What a nanobody needs to hold one face of a bacterial regulator

The target is a predicted transcriptional regulator from Burkholderiales, an order of bacteria, and the sequence used here may be only one domain of it. The binder is a nanobody, a single antibody domain that reaches its target mainly through three loops, CDR1, CDR2 and CDR3. Every structure and every outcome below comes from a prediction model's judgment of the interface; nothing has been measured.

Target sequence: MSMIRAIRDRLGDTQTQLAQGMGCSQSNVSLYEKGQTVPPSAAKALIAYATTKGVKVTFEDIYGEASHGSAALVSLAPQKGARA
Starting nanobody: EVQLVESGGGVVQPGGSLRLSCAASGSTGRISFAAWYRQAPGKQRELVALINSRNFATSADSVKGRFTISRVNAKDTVYLQMNSLRPEDTALYYCYMLFEYRGVTADYWGQGTLVTVSS

Here is the predicted structure of the unmutated complex.
């Protein structure tokens, strides 16, 4: 089972619904579920979208490897607390 | 560089409405994803609403049906329409934008605009 499919199951979404929430096509979601690399912008959009549905998704959830490998791929940090 | 300027905050009575705006200046590329966050005193910052590059807009459960995010592509501007305001909506509201140009992304935060709902 792909990382993106597992996330979609947690959200209770169809591929079309997830694509709408992420700002991409249904075909993009299908390819991500088959192992295509999720771009950083799509990953950030997925995390934010999941949050609006009450589901916490991390970069580790999306990229699926030990945090050191996933952290290198996701140098774009997840959303955090206060900003200056 | 890119600066996000929020406006529209203020003091309002419960049940009232406000419209926040956030305009980007000096931006290059397009808004891939934009959002509003808020932080009340003593609480963690929370996502309020988002809008993506395909104009899909949605709000967090706590404000669903009351707050609506929108955007104007030509001006790199996003809005938050806030209706039926409640005292628990009192917070500092932050604009967030993720820009993309030729595959490179950069994100920016506004400094925040205060919304006070006094009863």

Residues are numbered sequentially along each chain as shown. The target's site is formed by helix residues Q20, G21, M22, P40, S41, K44, A45, A48, Y49, T51 and T52, with loop residues G23, C24 and S25 at one edge. It offers small residues, a few polar groups, one aromatic ring (Y49) and one positive charge (K44).

In the starting model, CDR1 gives F33, which rests on the target's A48. CDR2 gives L50, against A48, Y49 and T52; N52, whose side chain hydrogen-bonds to the backbone of Q20 and G21; R54, over G23, C24 and S25; F56, against Q20, G21 and Y49; and T58, beside T52. CDR3 gives L98, near S41 and K44, and D107, which forms a salt bridge with K44. From the framework, L47 touches A48, T51 and T52, while R45 and W109 lie against the target's R83. R45 and R83 are both positive, so that pairing is not ideal.

Step 1. What happens when F33→S in CDR1 is combined with R54→Y and F56→N in CDR2?

Result: the trio scores below the starting design and is dropped. In the starting design, F33 covers the target's A48, R54 covers G23, C24 and S25, and F56 covers Q20, G21 and Y49. The model does not place any of the three replacements with confidence. At positions 33 and 56, aromatic rings give way to small polar groups, which probably costs nonpolar contact, but the test cannot say which swap does the harm.

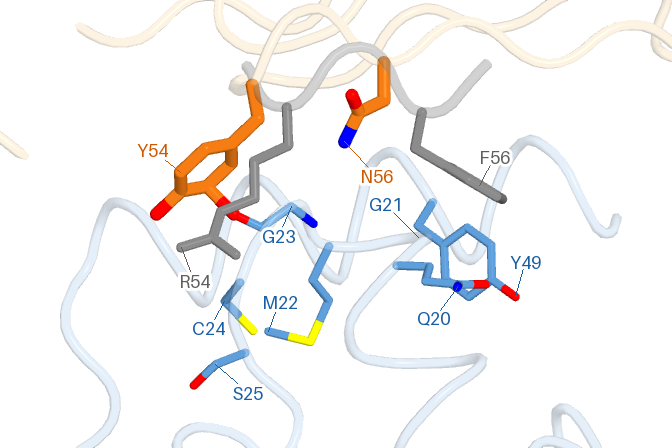
Close-up of R54→Y and F56→N with target residues Q20, G21, M22, G23, C24, S25 and Y49; the old side chain is gray, the new one orange and the target's residues blue. Only one of the repeated predictions is pictured each time, with dashes for its possible hydrogen bonds; some don't hold up in repeat predictions, and the text doesn't count them.

Step 2. T105 sits in CDR3, just grazing the target's S41. What does T105→V do?

Result: it scores above the starting design and becomes the best design so far. V105 now makes a proper packing contact with S41. Valine is about the size of threonine but has a methyl group in place of the hydroxyl, so the likely gain is a less polar surface at this spot.

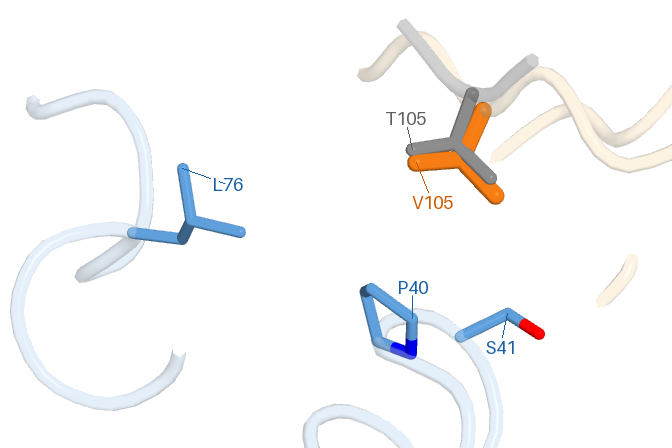
Close-up of T105→V with target residues P40, S41 and L76.

Step 3. N52 in CDR2 is a small amide side chain. How does N52→Y fare?

Result: it is computed to be strongly unfavorable, far below the best design so far, and N52 stays. N52 hydrogen-bonds to the backbone of Q20 and G21 and also packs on G23. Y52 has no reliable placement in the model. A plausible reason is size: a large ring has to occupy a space where a compact amide sat close to two glycines.

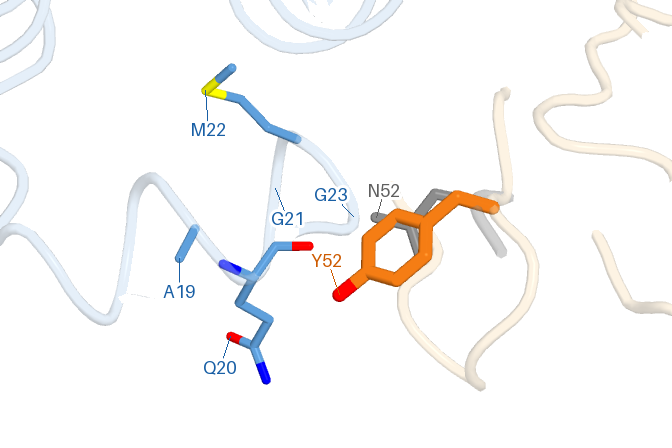
Close-up of N52→Y, the variant laid onto the earlier design's pose, with target residues A19, Q20, G21, M22 and G23.

Step 4. Position 105 now holds valine. What does one more carbon do, in V105→I?

Result: it scores above the best design so far and is carried forward. Where V105 touches only S41, I105 reaches P40, S41 and K44. The larger nonpolar side chain probably covers more of the target here. The change has a small cost elsewhere, as R54 no longer touches S25.

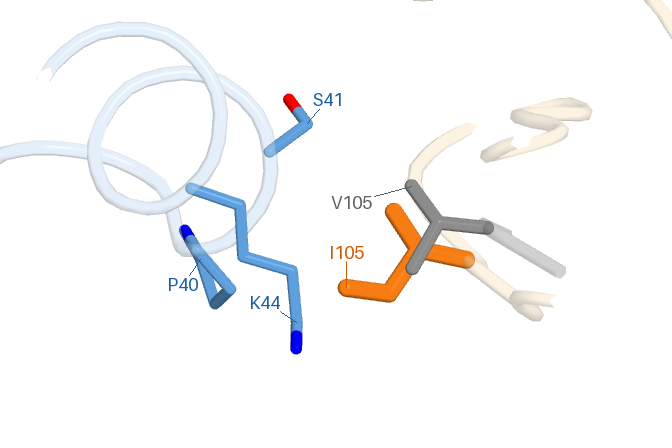
Close-up of V105→I with target residues P40, S41 and K44.

Step 5. What follows from S32→V in CDR1, T58→V in CDR2 and A106→S in CDR3, made together?

Result: the set is computed to be favorable, and all three swaps join the best design so far. S32 only brushed S41, whereas V32 packs on it. V58 keeps the contact with T52 that T58 had, and residue 106 has no steady contact before or after. In exchange, L98 lets go of S41 and E100 loses a hydrogen bond to it. The new V32 contact may help, but the swaps are not tested apart, so none can take the credit.

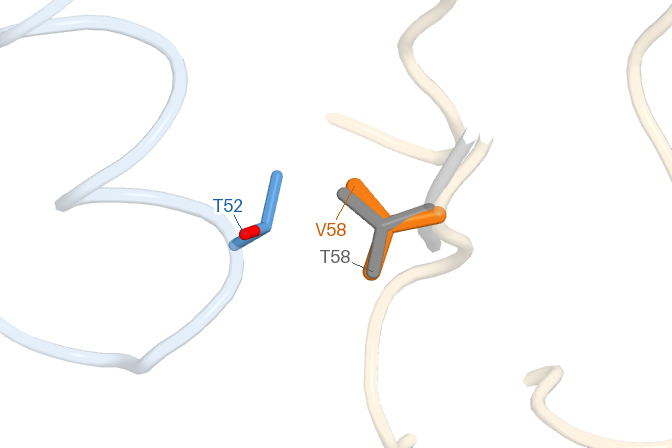
Close-up of T58→V with target residue T52.

Step 6. E100 in CDR3 now has only a marginal contact with S41. Does E100→Y matter?

Result: yes, and badly; the variant scores far below the best design so far, and E100 is kept. Y100 makes no steady contact with the target. Losing such a faint touch does not account for so large a drop, and the contacts offer no other explanation. The lesson is that a residue with little visible contact can still be sensitive to change.

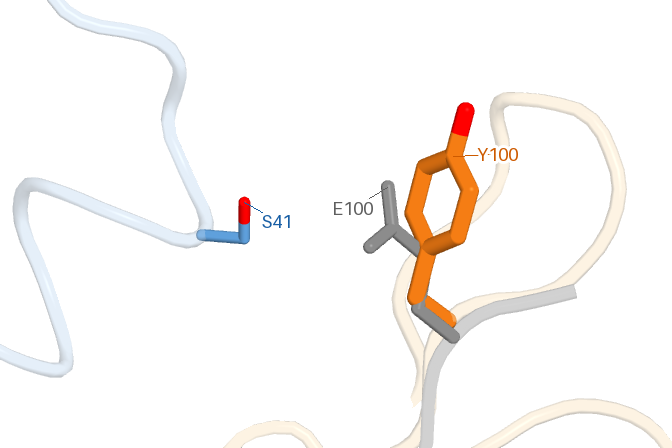
Close-up of E100→Y with target residue S41.

Step 7. What if R30→Y in CDR1, F56→M in CDR2 and I105→T in CDR3 are made at once?

Result: the combination is computed to be strongly unfavorable, and none of it is kept. R30 has no steady contact to lose. F56 covers Q20, G21 and Y49, and I105 covers P40, S41 and K44; the model is unsure where any of the replacements go. Methionine is nonpolar but lacks a ring, and threonine brings back a hydroxyl. Either could contribute to the loss, and the test does not separate them.

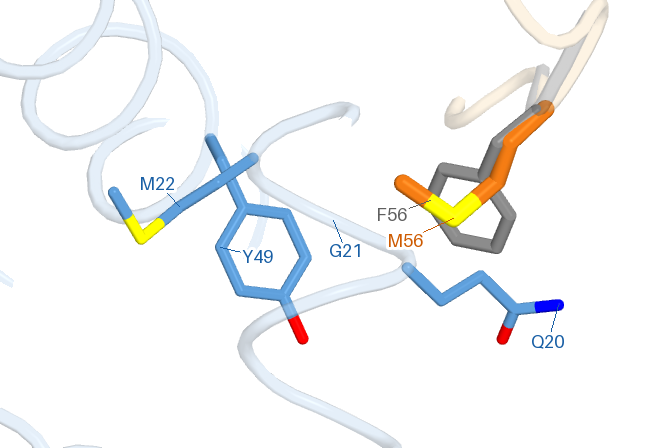
Close-up of F56→M, the variant laid onto the earlier design's pose, with target residues Q20, G21, M22 and Y49.

Step 8. F33 in CDR1 now packs on K44, A45 and A48. Can a polar side chain take its place, in F33→Q?

Result: the swap scores far below the best design so far, and F33 stays. This is a single change, so the drop belongs to it. Glutamine's position is not predicted with confidence. An uncharged but polar amide is probably a poor substitute for a ring lying against two alanines.

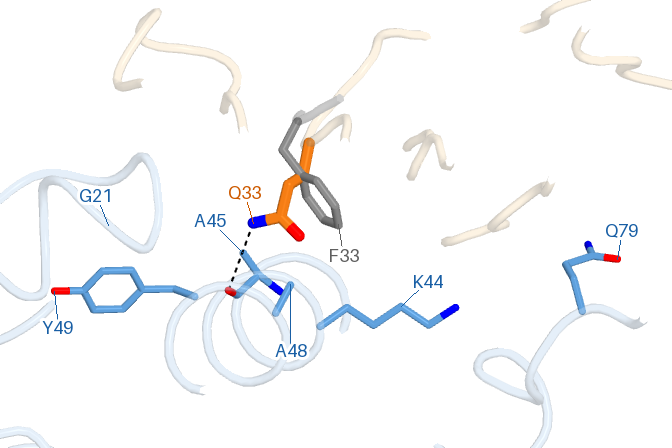
Close-up of F33→Q with target residues G21, K44, A45, A48, Y49 and Q79.

Step 9. How does the design respond to F33→G, E100→A and I105→T together?

Result: very poorly; the trio falls far below the best design so far and is set aside. F33 and I105 both have solid packing contacts, around K44, A45 and A48 and around P40, S41 and K44, while E100 has almost none. No replacement is placed reliably. Glycine has no side chain with which to cover the alanines, which fits the loss, though the blame remains shared.

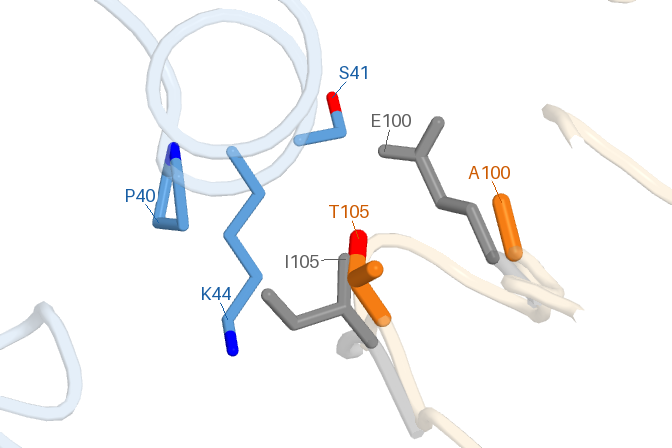
Close-up of I105→T and E100→A, the variant laid onto the earlier design's pose, with target residues P40, S41 and K44.

Step 10. T28 and I31 in CDR1 and N55 in CDR2 have no steady contact with the target. What do T28→I, I31→L and N55→D do as a set?

Result: they score above the best design so far, and all three are carried forward. The new residues do not touch the target steadily either, so the contacts do not explain the gain. An indirect effect on the loops is possible, but nothing here shows one.

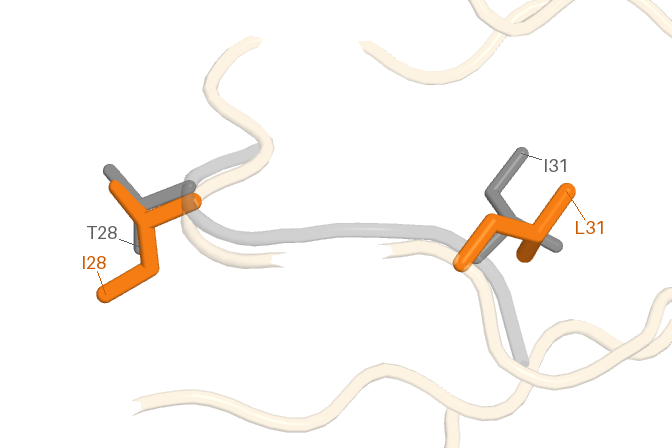
Close-up of T28→I and I31→L, with no target residue close enough to be drawn.

Step 11. L50 in CDR2 packs on A48. What does L50→H do?

Result: it is computed to be strongly unfavorable, and L50 is retained. The model cannot settle on a position for H50. Leucine is nonpolar and suits an alanine; histidine is a polar ring, and that difference is the simplest explanation.

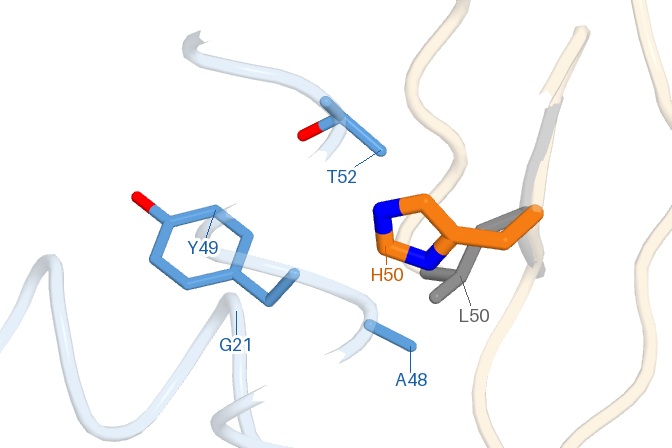
Close-up of L50→H, the variant laid onto the earlier design's pose, with target residues G21, A48, Y49 and T52.

Step 12. What about L50→S, E100→Y and I105→L in one variant?

Result: this too scores far below the best design so far, and nothing is carried over. L50 gives up its nonpolar side chain for a small polar one, and E100→Y was already harmful alone in step 6. I105→L keeps a nonpolar side chain of the same size but a different shape. Its own effect cannot be read from this mixture, in which all three new side chains are poorly placed.

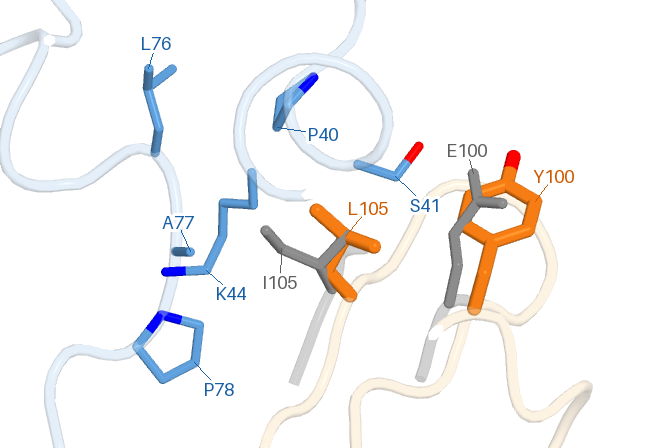
Close-up of I105→L and E100→Y, the variant laid onto the earlier design's pose, with target residues P40, S41, K44, L76, A77 and P78.

Step 13. The design has changed since step 3. Does N52→Y fare differently now?

Result: no, it again scores far below the best design so far, and N52 stays. The asparagine still bonds to the backbone of Q20 and G21 and packs on G23, and the tyrosine again lacks a dependable pose. The same explanation, too much bulk in place of a compact amide, fits both tests.

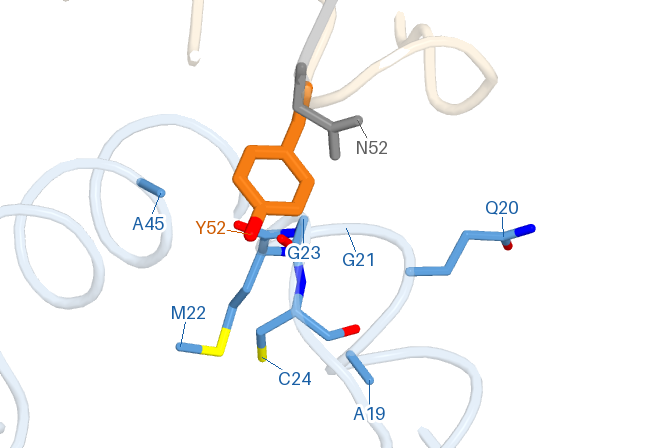
Close-up of N52→Y, the variant laid onto the earlier design's pose, with target residues A19, Q20, G21, M22, G23, C24 and A45.

Step 14. What happens with V32→S in CDR1 and I105→V and D107→E in CDR3, all in one variant?

Result: the variant is computed to be strongly unfavorable and is rejected. Most contacts survive: V105 still packs on P40, S41 and K44, and E107 keeps the salt bridge with K44. S32 is reduced to a light touch on S41. There are even gains, with L50 reaching Y49, L98 packing on S41 and E100 hydrogen-bonding to S41. The contact changes do not explain a fall this large.

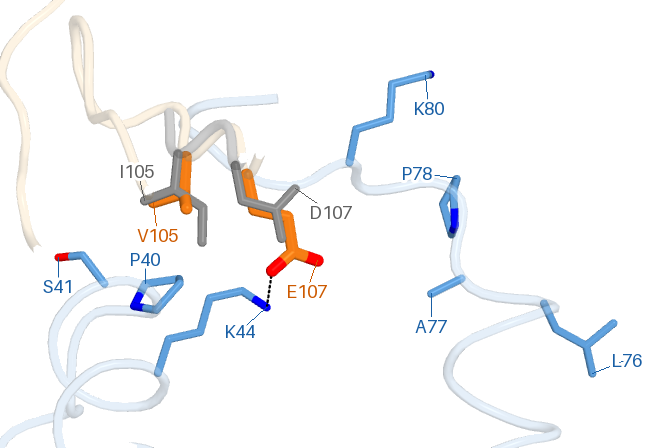
Close-up of I105→V and D107→E with target residues P40, S41, K44, L76, A77, P78 and K80.

Step 15. How do F33→G in CDR1 and N52→Q and F56→L in CDR2 perform together?

Result: far below the best design so far, so all three are discarded. The swaps hit three contact positions at once, and none of the new side chains has a trustworthy placement. Glutamine keeps the amide of N52 but on a longer chain, and leucine keeps position 56 nonpolar but without the ring. Neither can be judged separately here.

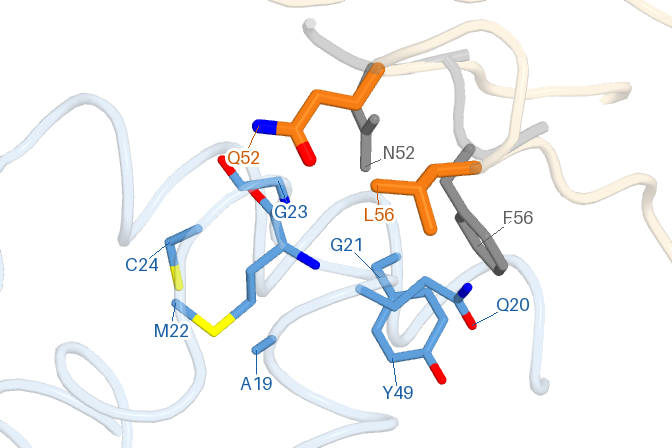
Close-up of N52→Q and F56→L, the variant laid onto the earlier design's pose, with target residues A19, Q20, G21, M22, G23, C24 and Y49.

Step 16. Can a smaller nonpolar residue stand in for the ring, in F56→V?

Result: it scores far below the best design so far, and F56 is kept. Because this swap is alone, it suggests that being nonpolar is not enough at this position. Valine is smaller and has no ring, so it probably cannot cover Q20, G21 and Y49 as phenylalanine does. The model gives it no firm position.

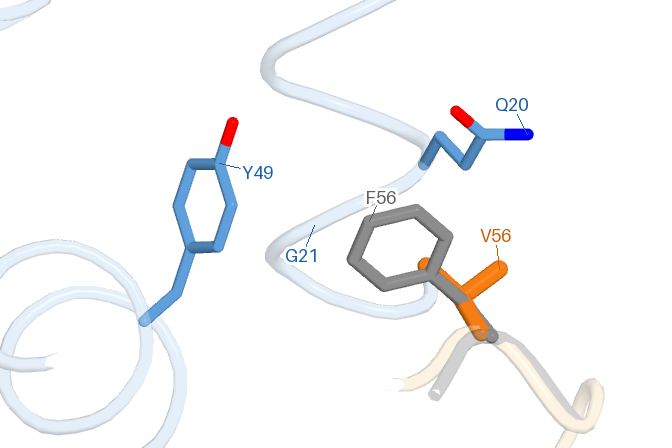
Close-up of F56→V, the variant laid onto the earlier design's pose, with target residues Q20, G21 and Y49.

The overall best is the design from step 10. It carries T28→I, I31→L, S32→V, N55→D, T58→V, T105→I and A106→S, and it is predicted to be far better than the starting design, with a confidently modelled interface.

Final nanobody: EVQLVESGGGVVQPGGSLRLSCAASGSIGRLVFAAWYRQAPGKQRELVALINSRDFAVSADSVKGRFTISRVNAKDTVYLQMNSLRPEDTALYYCYMLFEYRGVISDYWGQGTLVTVSS

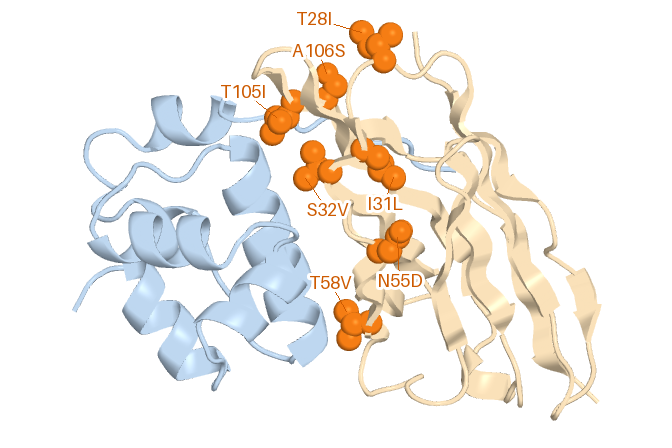
The whole final complex, with the target pale blue, the binder pale orange and the side chains that differ from the start shown as orange spheres.

What does this target want from a binder? The predictions favor a nonpolar core flanked by a few exact polar contacts. At the center, position 33 favors phenylalanine against K44, A45 and A48; glutamine alone fails there, and serine and glycine appear only in losing groups. Position 50 favors leucine on A48, and histidine alone is strongly unfavorable. Position 56 favors phenylalanine over Q20, G21 and Y49. Valine fails alone, and asparagine, methionine and leucine all sit in losing groups, so an aromatic ring looks like the safe choice.

Position 52 favors asparagine, small enough to fit and able to hydrogen-bond to the backbone of Q20 and G21. Tyrosine fails there twice. At position 105, valine improves on threonine and isoleucine improves on valine, each as a single swap, so a branched nonpolar side chain facing P40, S41 and K44 is favored. Leucine there remains unresolved.

Other positions carry more doubt. Valine at 32 and 58 arrives in a winning group, and D107 holds a salt bridge with K44 that glutamate can also form, though only in a losing variant. R54 lies along G23 and C24, and its one replacement, tyrosine, was tested only in company. E100 is best left alone, since tyrosine is harmful there for reasons the contacts do not show. Above all, the predictions advise against placing polar or undersized side chains where F33, L50 and F56 meet the helices, and against bulk at N52.